# Sequence changes in an antibody Fv directed at a rhodanese-like protein

The target was a rhodanese-like domain-containing protein from the Terrabacteria group.

Target sequence: MNRLDYFKARLEANMSPMEYRKAKKEHPENYVLVDVRVGPVTVRKEVLEGATVIPLNELQDRMSELPKEKTIVLYCWDTWCTLASKAAVLLLENGFDAKELYGGLAAWKTLDFPTLGLSEEASSSNGDSGVDCEC

Starting Fv, with heavy and light chains each numbered sequentially: VH: QVQLVQSGAEVKKPGASVKVSCKAFGYTFNDSAIHWVRQAPGQGLEWVGWISPSKDKTNYAQKFQGRVTMTRDTSISTAYMELSRLRSDDTAVYYCARDLFAPKTEQIWGQGTMVTVSS VL: DIQMTQSPSSVSASVGDRVTIACRASESIGKFLNWYQQRPGKAPQLLIYAASKLQSGVPSRFSGSGSGTDFTLTINSLQPEDFATYYCQQYPRNGSTFGGGTKLEIK

Here is the predicted structure of the unmutated complex.
């Protein structure tokens, strides 16, 4: 693989927050946004507006809750967090269409896009420590 | 109101072809896959295949490879299933449906199209 | 090609009875399994998705369980409208197959 192929693939595998919001507005039935961050609610604190919460450690068992007919857009904390890329590999290997939300939560907040408070009821996963990041 | 409306019943002779249409109302047609499922009289459901909105990819059940073609015309929000070289055991009600692989979403099924193959 | 074996093929039961229907996959399908109800002359209706999740508007007397290869649909306290044919459906990969169906008849 040369650098041109790499950058073409990277553009195909990602959506920026602005691209995602435009695409979702134009085609609201085409996209499902998924938060794959792990760890306790007290660390994660908030979720992107419209996101479904499926921590990566639960994804194998819960991917059947996601539509194969739509594009799954996955996010983590920031560009340094590999959980969204790992989730994308898992979903693509199982016949889903998957992309990463480029820049994750950090880029979304930098652009002042809306988030919601994350509650224990909104999350099906609760890590056993107060600080846990498998990024 | 979201619905799928199919073309009317067909009577065909063995060796002929049939093309069933499925027109969508009340949603963005280009965004959704259309599945085709058939049911012979008194028998169970049989998945025939689907056409995906992503680059018009098709996937057919192995049994129908080489005899079925699924297409769509987005300008009129209509999907088509064409089955060639018909034989008597192709007699069935043919359904189009949306969101068969999309959990949590309400599935939408057409009313069905009876295709009868007899001499 | 993943085969679905559904049993029994038919069952007679009375209003108020509890009925259990089984599906077995020829290989592991995780939780990629739907359950449908079909009334005579009508299109199928989704009851259960993801093996155990109840579709919106479906009565709580319906429940599903299982993962991997063995799955069950349970109907508690049968009602007159529950007499229909039931199908399972798998889709973990590119295609899909249905079980052979279970016809639930009034005794």
């Amino acid at each position: 693989m040369n650098r041109l192929d790499y950058f073409k693939a990277r553009l195909e595998a990602n959506m920026s927050p602005m691209e995602y919001r435009k695409a979702k507005k134009e085609h609201p039935e085409n996209y499902v946004l998924v938060d794959v961050r792990v760890g306790p609610v007290t660390v994660r604190k908030e979720v992107l507006e419209g996101a479904t919460v499926i921590p990566l450690n639960e994804l194998q068992d819960r991917m059947s809750e996601l539509p194969k007919e739509k594009t799954i857009v996955l996010y983590c904390w920031d560009t340094w967090c590999t959980l969204a890329s790992k989730a994308a590999v898992l979903l693509l290997e199982n016949g889903f269409d998957a992309k990463e939300l480029y820049g994750g939560l950090a880029a979304w907040k930098t652009l002042d896009f809306p988030t919601l408070g994350l509650s224990e009821e909104a999350s099906s996963s609760n890590g056993d420590s107060g600080v846990d990041c498998e990024c | 109101q979201v619905q799928l409306v199919q073309s009317g019943a067909e009577v065909k002779k063995p060796g002929a072809s049939v093309k069933v249409s499925c027109k969508a109302f009340g949603y963005t047609f280009n965004d959704s896959a259309i599945h085709w499922v058939r049911q012979a009289p008194g028998q169970g459901l049989e998945w025939v295949g689907w056409i995906s909105p992503s680059k018009d990819k098709t996937n057919y059940a192995q049994k129908f490879q080489g005899r079925v073609t699924m297409t769509r015309d987005t300008s009129i929000s209509t999907a088509y299933m064409e089955l060639s070289r018909l034989r008597s055991d192709d007699t069935a009600v043919y359904y189009c449906a949306r969101d068969l692989f999309a959990p949590k979403t309400e599935q939408i099924w057409g009313q069905g199209t009876m295709v009868t193959v007899s001499s | 090609d993943i085969q679905m074996t559904q049993s029994p093929s038919s069952v007679s039961a009375s209003v108020g009875d509890r009925v259990t229907i089984a599906c077995r996959a020829s290989e592991s399908i995780g939780k990629f399994l739907n359950w449908y109800q079909q009334r005579p002359g009508k299109a199928p209706q989704l009851l259960i998705y993801a093996a155990s999740k109840l579709q919106s508007g479906v009565p709580s007397r319906f429940s599903g369980s299982g993962s991997g290869t063995d799955f069950t649909l349970t109907i508690n306290s049968l009602q007159p409208e529950d007499f229909a044919t039931y199908y399972c459906q798998q889709y973990p990969r590119n295609g899909s197959t249905f079980g052979g169906g279970t016809k639930l008849e009034i005794k």

All structures and effects on binding described here came from computation, not experiment.

## 1. Light F32L

The first mutant, light F32L, scored below the starting design, which remained the reference. In CDR-L1, the phenylalanine had rested against target M63, S64, K68 and F96. The leucine mutant could not be placed reliably on the target, suggesting that this patch suited a broad, flat ring.

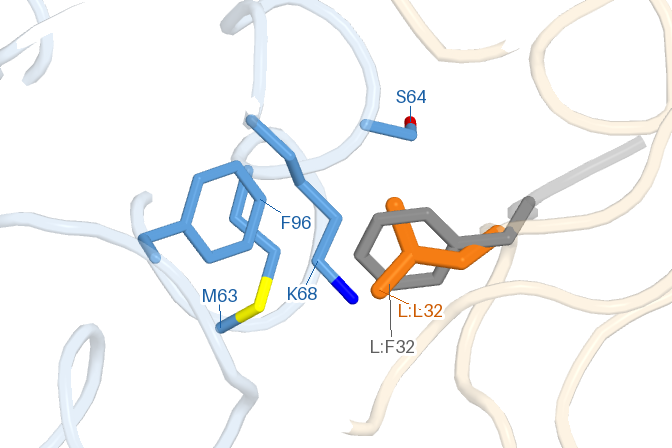
Light F32L, with the old side chain in gray, the new one in orange and target M63, S64, K68 and F96 in blue. Each close-up shows one of several predicted models, with close polar atoms joined by dashes; the text counts only contacts that most of the models share.

## 2. Heavy H35R and A102W

Together, heavy H35R and A102W were predicted to diminish binding greatly. Heavy H35 in CDR-H1 had hydrogen-bonded to target E69, while A102 in CDR-H3 had only grazed target P67 and E69. No dependable complex emerged. Either larger side chain might have crowded this target loop.

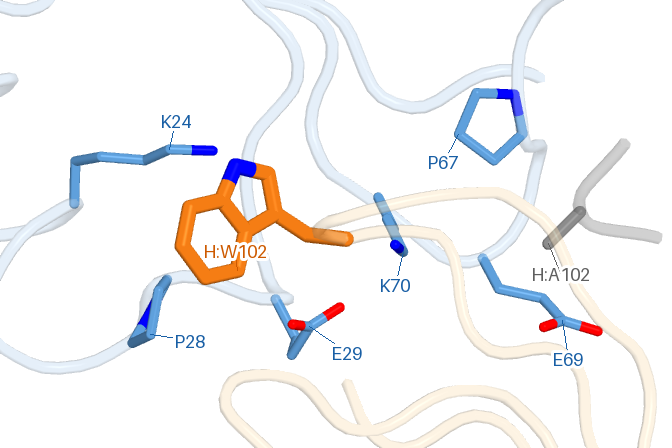
Heavy A102W overlaid on the reference pose, near target P28, E29, P67, E69 and K70.

## 3. Heavy F101D

Heavy F101D was expected to be a much weaker binder. This CDR-H3 phenylalanine had lain against target E69, and its backbone had hydrogen-bonded to E69 and the target K68 backbone. The mutant's placement was uncertain, but the short aspartate may have held its charge too near these bonds.

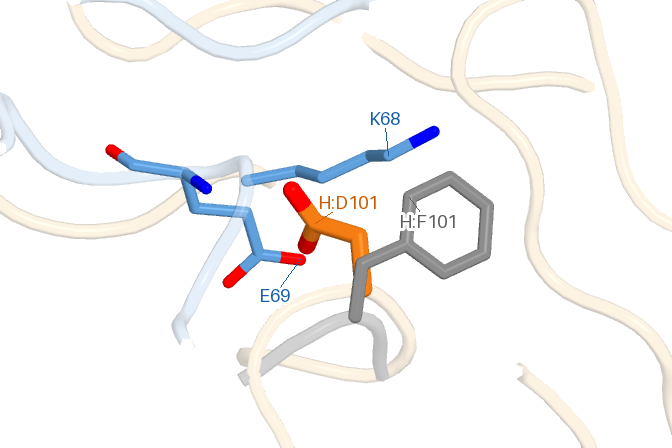
Heavy F101D superimposed on the reference pose, with target K68 and E69.

## 4. Heavy S54K and light R93G

Combining heavy S54K with light R93G was predicted to boost binding, and this mutant became the reference. The CDR-H2 serine had lacked a steady partner, whereas lysine reached target D97, lying against it and forming a salt bridge. Light position 93 in CDR-L3 only brushed target K68, before and after. The charge pair offered a plausible explanation, although neither change was tested alone.

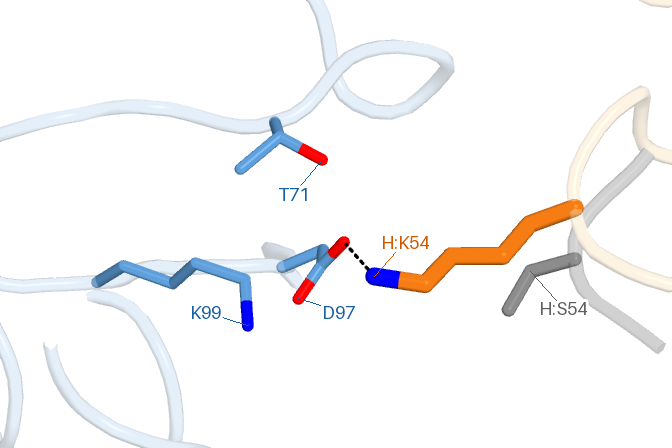
Heavy S54K beside target T71, D97 and K99.

## 5. Heavy P103G

Heavy P103G scored about level with the reference and was not retained. The CDR-H3 proline's packing against target E65, L66 and P67 disappeared, as did the backbone bond between heavy F101 and target K68. New contacts may have compensated: the light K31 backbone bonded to target S64, and heavy D99 formed a salt bridge with target K70, though it also approached the acidic target E29.

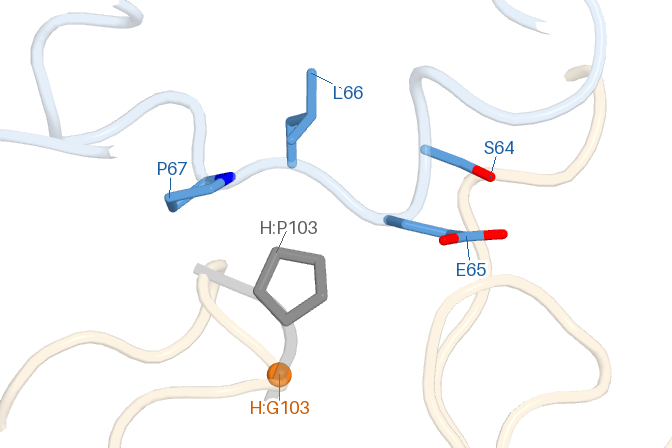
Heavy P103G with target S64, E65, L66 and P67.

## 6. Heavy D99L

With heavy D99L, the Fv was predicted to bind far more weakly. The CDR-H3 aspartate had sat near the like charge of target E69, so removing it might have relieved repulsion. Instead, no reliable binding arrangement was found, a result that the contacts did not explain.

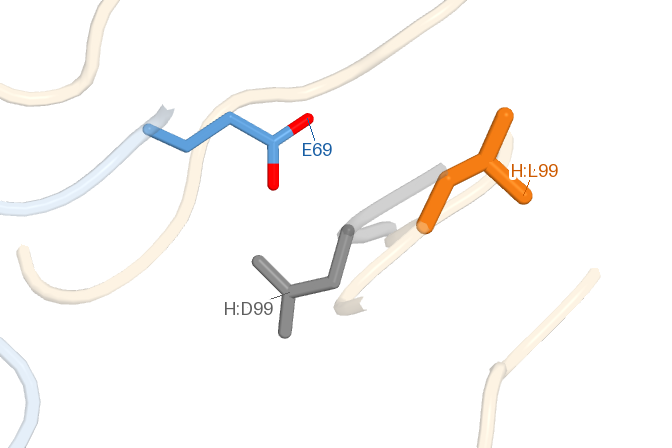
Heavy D99L laid onto the reference pose beside target E69.

## 7. Light F32I

Light F32I scored far below the reference. The phenylalanine had covered target M63, S64, K68 and F96, and with isoleucine the complex could not be modelled confidently. As with leucine, hydrophobicity alone seemed a poor substitute for the ring's shape.

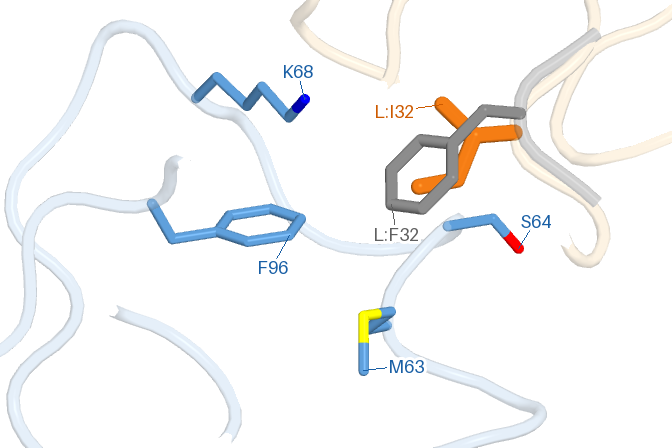
Light F32I near target M63, S64, K68 and F96.

## 8. Heavy A33M and light F32D

A much weaker binder was expected from heavy A33M with light F32D. The small CDR-H1 alanine had fitted against target E69, and the phenylalanine against the patch around target M63 and F96. The mutant had no well-defined placement. Added bulk at the first site or a charge replacing the ring at the second could have been responsible.

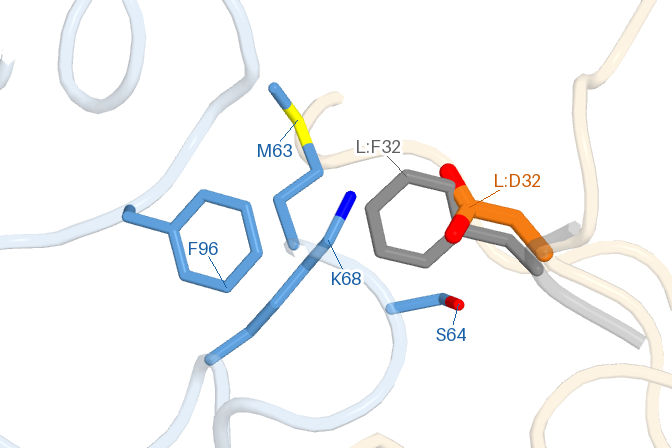
Light F32D with target M63, S64, K68 and F96.

## 9. Light P92Y

The light P92Y mutant was predicted to bind more tightly and became the reference. Proline had made only glancing contact with target K68, and tyrosine merely skimmed target K68 and N94. Elsewhere, the backbones of light K31 and G93 gained hydrogen bonds to target S64 and K68, respectively, while heavy P103 lost its packing against target L66. The benefit may therefore have been indirect, arising from how the light-chain loops settled.

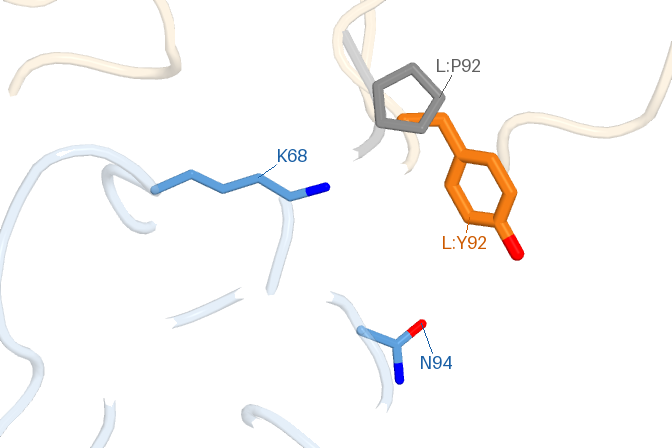
Light P92Y beside target K68 and N94.

## 10. Heavy S32H

Heavy S32H scored above the reference and was carried forward. The CDR-H1 serine had scarcely reached target E29 and N30. Histidine, longer and able to donate a hydrogen bond to a carboxylate, both bonded to target E29 and leaned against it, which probably contributed to the gain. Packing also returned between heavy K54 and target D97, and between heavy P103 and target L66.

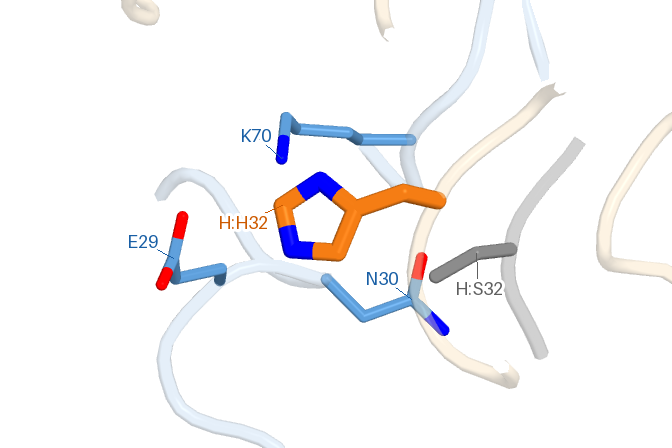
Heavy S32H with target E29, N30 and K70.

## 11. Heavy D31T

Heavy D31T was predicted to diminish binding sharply. The CDR-H1 aspartate had hydrogen-bonded to target H27 and packed against target H27 and N30. Threonine kept only the N30 contact, and heavy K54 lost its packing against target D97. A carboxylate therefore appeared better suited than a short hydroxyl side chain to engaging the target histidine.

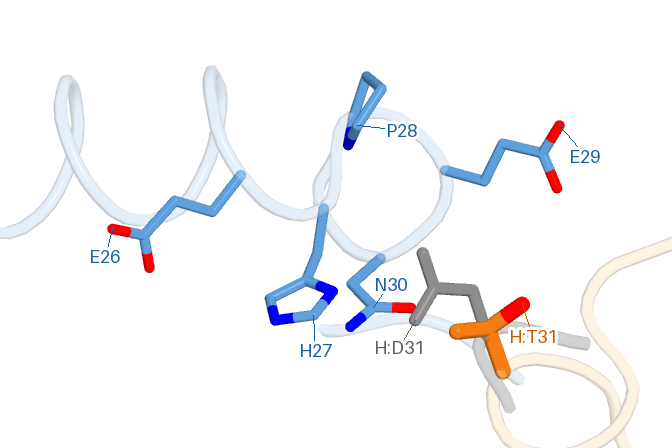
Heavy D31T alongside target E26, H27, P28, E29 and N30.

## 12. Heavy F101E

Heavy F101E left predicted binding essentially unchanged and was not adopted. Glutamate preserved the backbone bonds to target K68 and E69 and still lay against E69, despite their like charges. Heavy D31 gained contacts with target E29, while heavy K54 lost packing against target D97 and light G93 lost its bond to target K68. Compared with aspartate, glutamate's extra methylene may have supplied packing and kept the charge clear of the backbone.

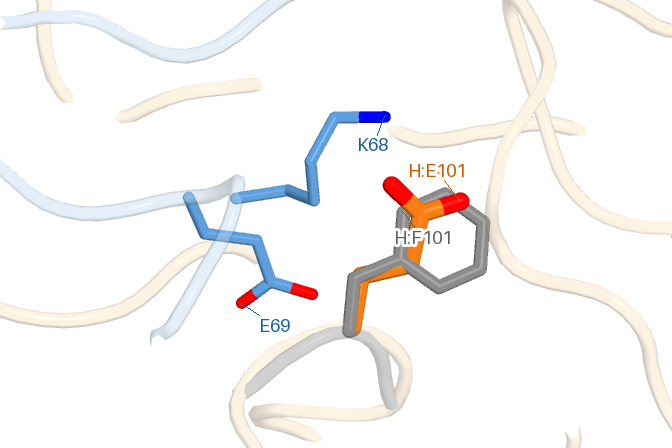
Heavy F101E next to target K68 and E69.

## 13. Heavy P103L and light F32W

The pairing of heavy P103L and light F32W scored far below the reference. The original residues had covered adjoining surfaces, proline at target E65 to P67 and phenylalanine around target M63 and F96. No trustworthy complex was obtained. Both replacements were larger, so crowding was plausible, but it could not be assigned to either.

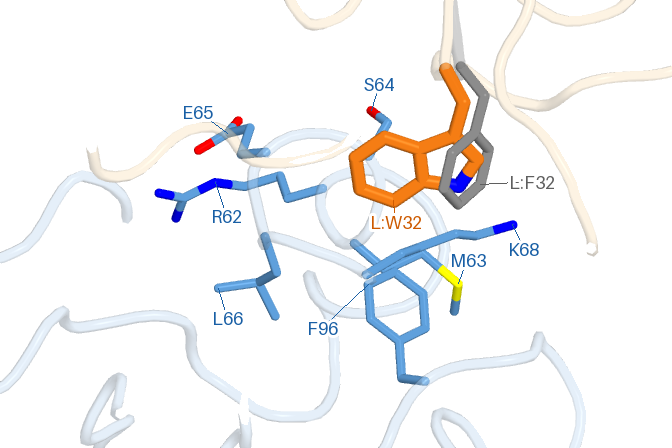
Light F32W overlaid on the reference pose, among target residues including M63, S64, K68 and F96.

## 14. Light Y92E and G93E

The mutant carrying light Y92E and G93E was predicted to bind much more weakly. In the reference, both backbones had hydrogen-bonded to target K68. Now light E92 hardly touched that lysine, and light E93 lay against target G95. Light Y91 lost its bonds to target S64 and K68, and light K31 its bond to S64, although heavy T105 gained one to target K70. The added acids apparently disturbed the backbone's hold on the lysine without forming a salt bridge to it.

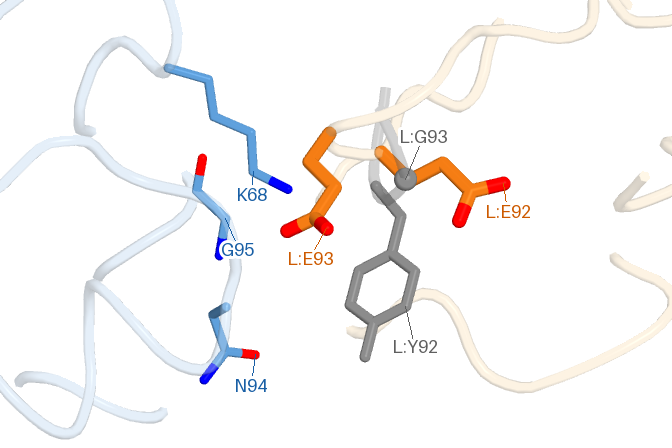
Light Y92E and G93E near target K68, N94 and G95, with the reference Fv laid onto the new pose.

## 15. Heavy D31E and K54F

Heavy D31E with K54F was expected to give a weaker binder. Glutamate retained the contacts with target H27 and N30 and added others with target E29. Phenylalanine lay against target E69, K70 and T71 but lacked lysine's hydrogen bond to T71 and salt bridge to target D97. The light K31 salt bridge to target D61 and the light Y92 bond to target K68 also disappeared. The lost polar contacts probably outweighed the gains, though the two changes were not separated.

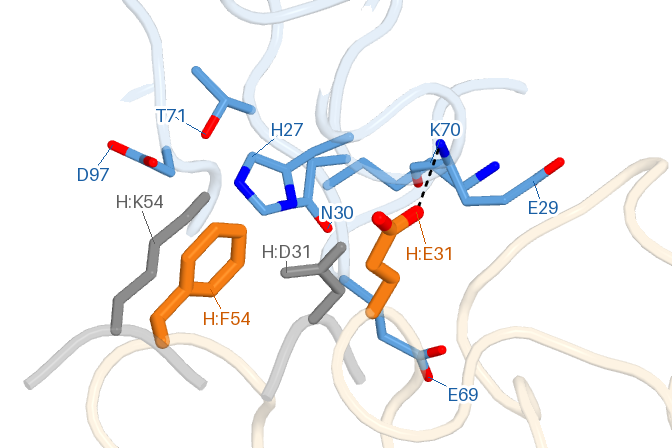
Heavy D31E and K54F with target H27, E29, N30, E69, K70, T71 and D97.

## 16. Light F32H

Light F32H was predicted to diminish binding. Histidine stayed against target M63 and S64 but no longer packed against target K68 or F96. Light K31 lost its backbone bond to target S64, while heavy D31 gained packing against target E29. The smaller, more polar ring seemed to fill only part of the site.

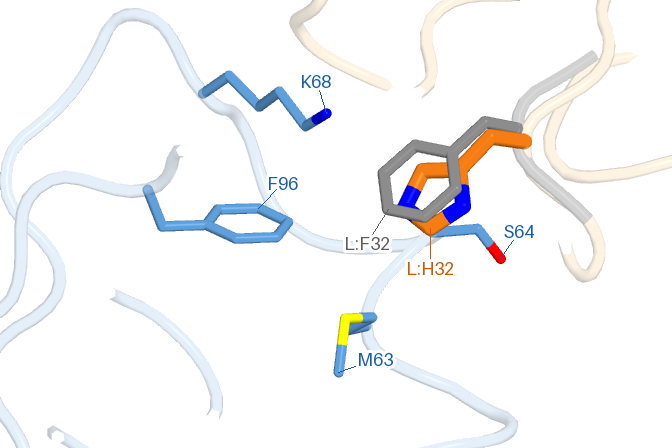
Light F32H beside target M63, S64, K68 and F96.

## 17. Heavy H35R

On its own, heavy H35R scored far below the reference. Histidine had hydrogen-bonded to target E69, and arginine yielded no reliable complex despite its complementary charge, perhaps because it was too long. This change could thus have sufficed to explain mutant 2, leaving the effect of heavy A102W unknown.

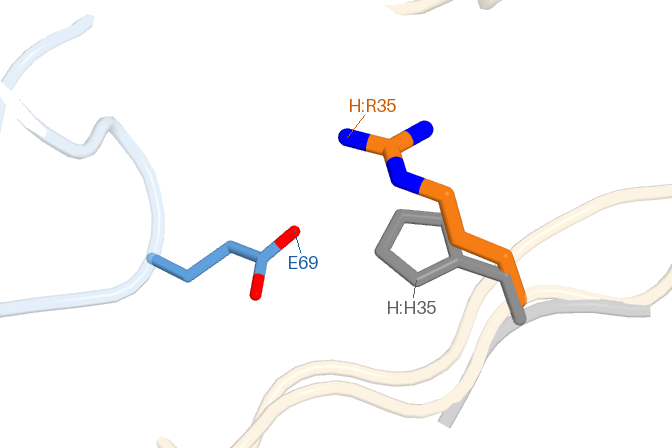
Heavy H35R superimposed on the reference pose, with target E69.

## The final design and the target's preferences

Mutant 10 was the best overall, carrying heavy S32H and S54K with light P92Y and R93G. It scored far above the starting design, and its interface was modelled with moderate confidence.

Final Fv: VH: QVQLVQSGAEVKKPGASVKVSCKAFGYTFNDHAIHWVRQAPGQGLEWVGWISPKKDKTNYAQKFQGRVTMTRDTSISTAYMELSRLRSDDTAVYYCARDLFAPKTEQIWGQGTMVTVSS VL: DIQMTQSPSSVSASVGDRVTIACRASESIGKFLNWYQQRPGKAPQLLIYAASKLQSGVPSRFSGSGSGTDFTLTINSLQPEDFATYYCQQYYGNGSTFGGGTKLEIK

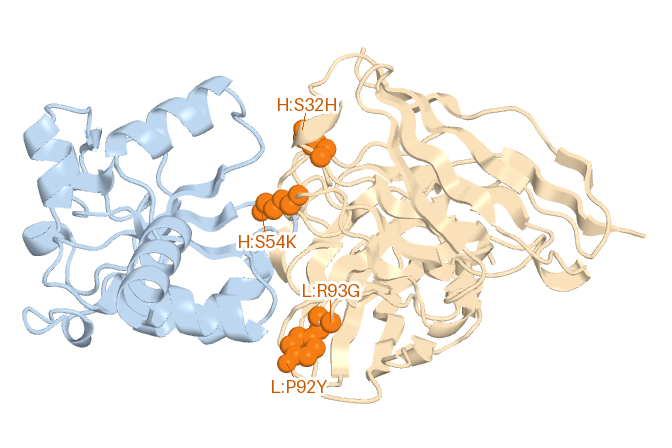
The final complex, with the target in pale blue, the Fv in pale orange and side chains differing from the start as orange spheres.

The predictions favored a close fit around target K68 and E69, built on backbone hydrogen bonds from heavy L100 and F101 and light Y91, Y92 and G93. Heavy A33, H35 and W50 also met target E69, and light position 32 did best with phenylalanine against target M63, S64, K68 and F96. Around this core, polar partners were preferred: a carboxylate at heavy 31 for target H27, histidine at heavy 32 for target E29 and, judging from paired changes only, lysine at heavy 54 for target T71 and D97.

Heavy position 101 tolerated glutamate but not aspartate, and heavy 103 tolerated glycine. The predictions argued against arginine at heavy 35, leucine in place of heavy D99, aliphatic or smaller polar residues at light 32, and paired acids at light 92 and 93. Near target K68 and E69, side-chain size and backbone geometry appeared to be better guides than charge alone.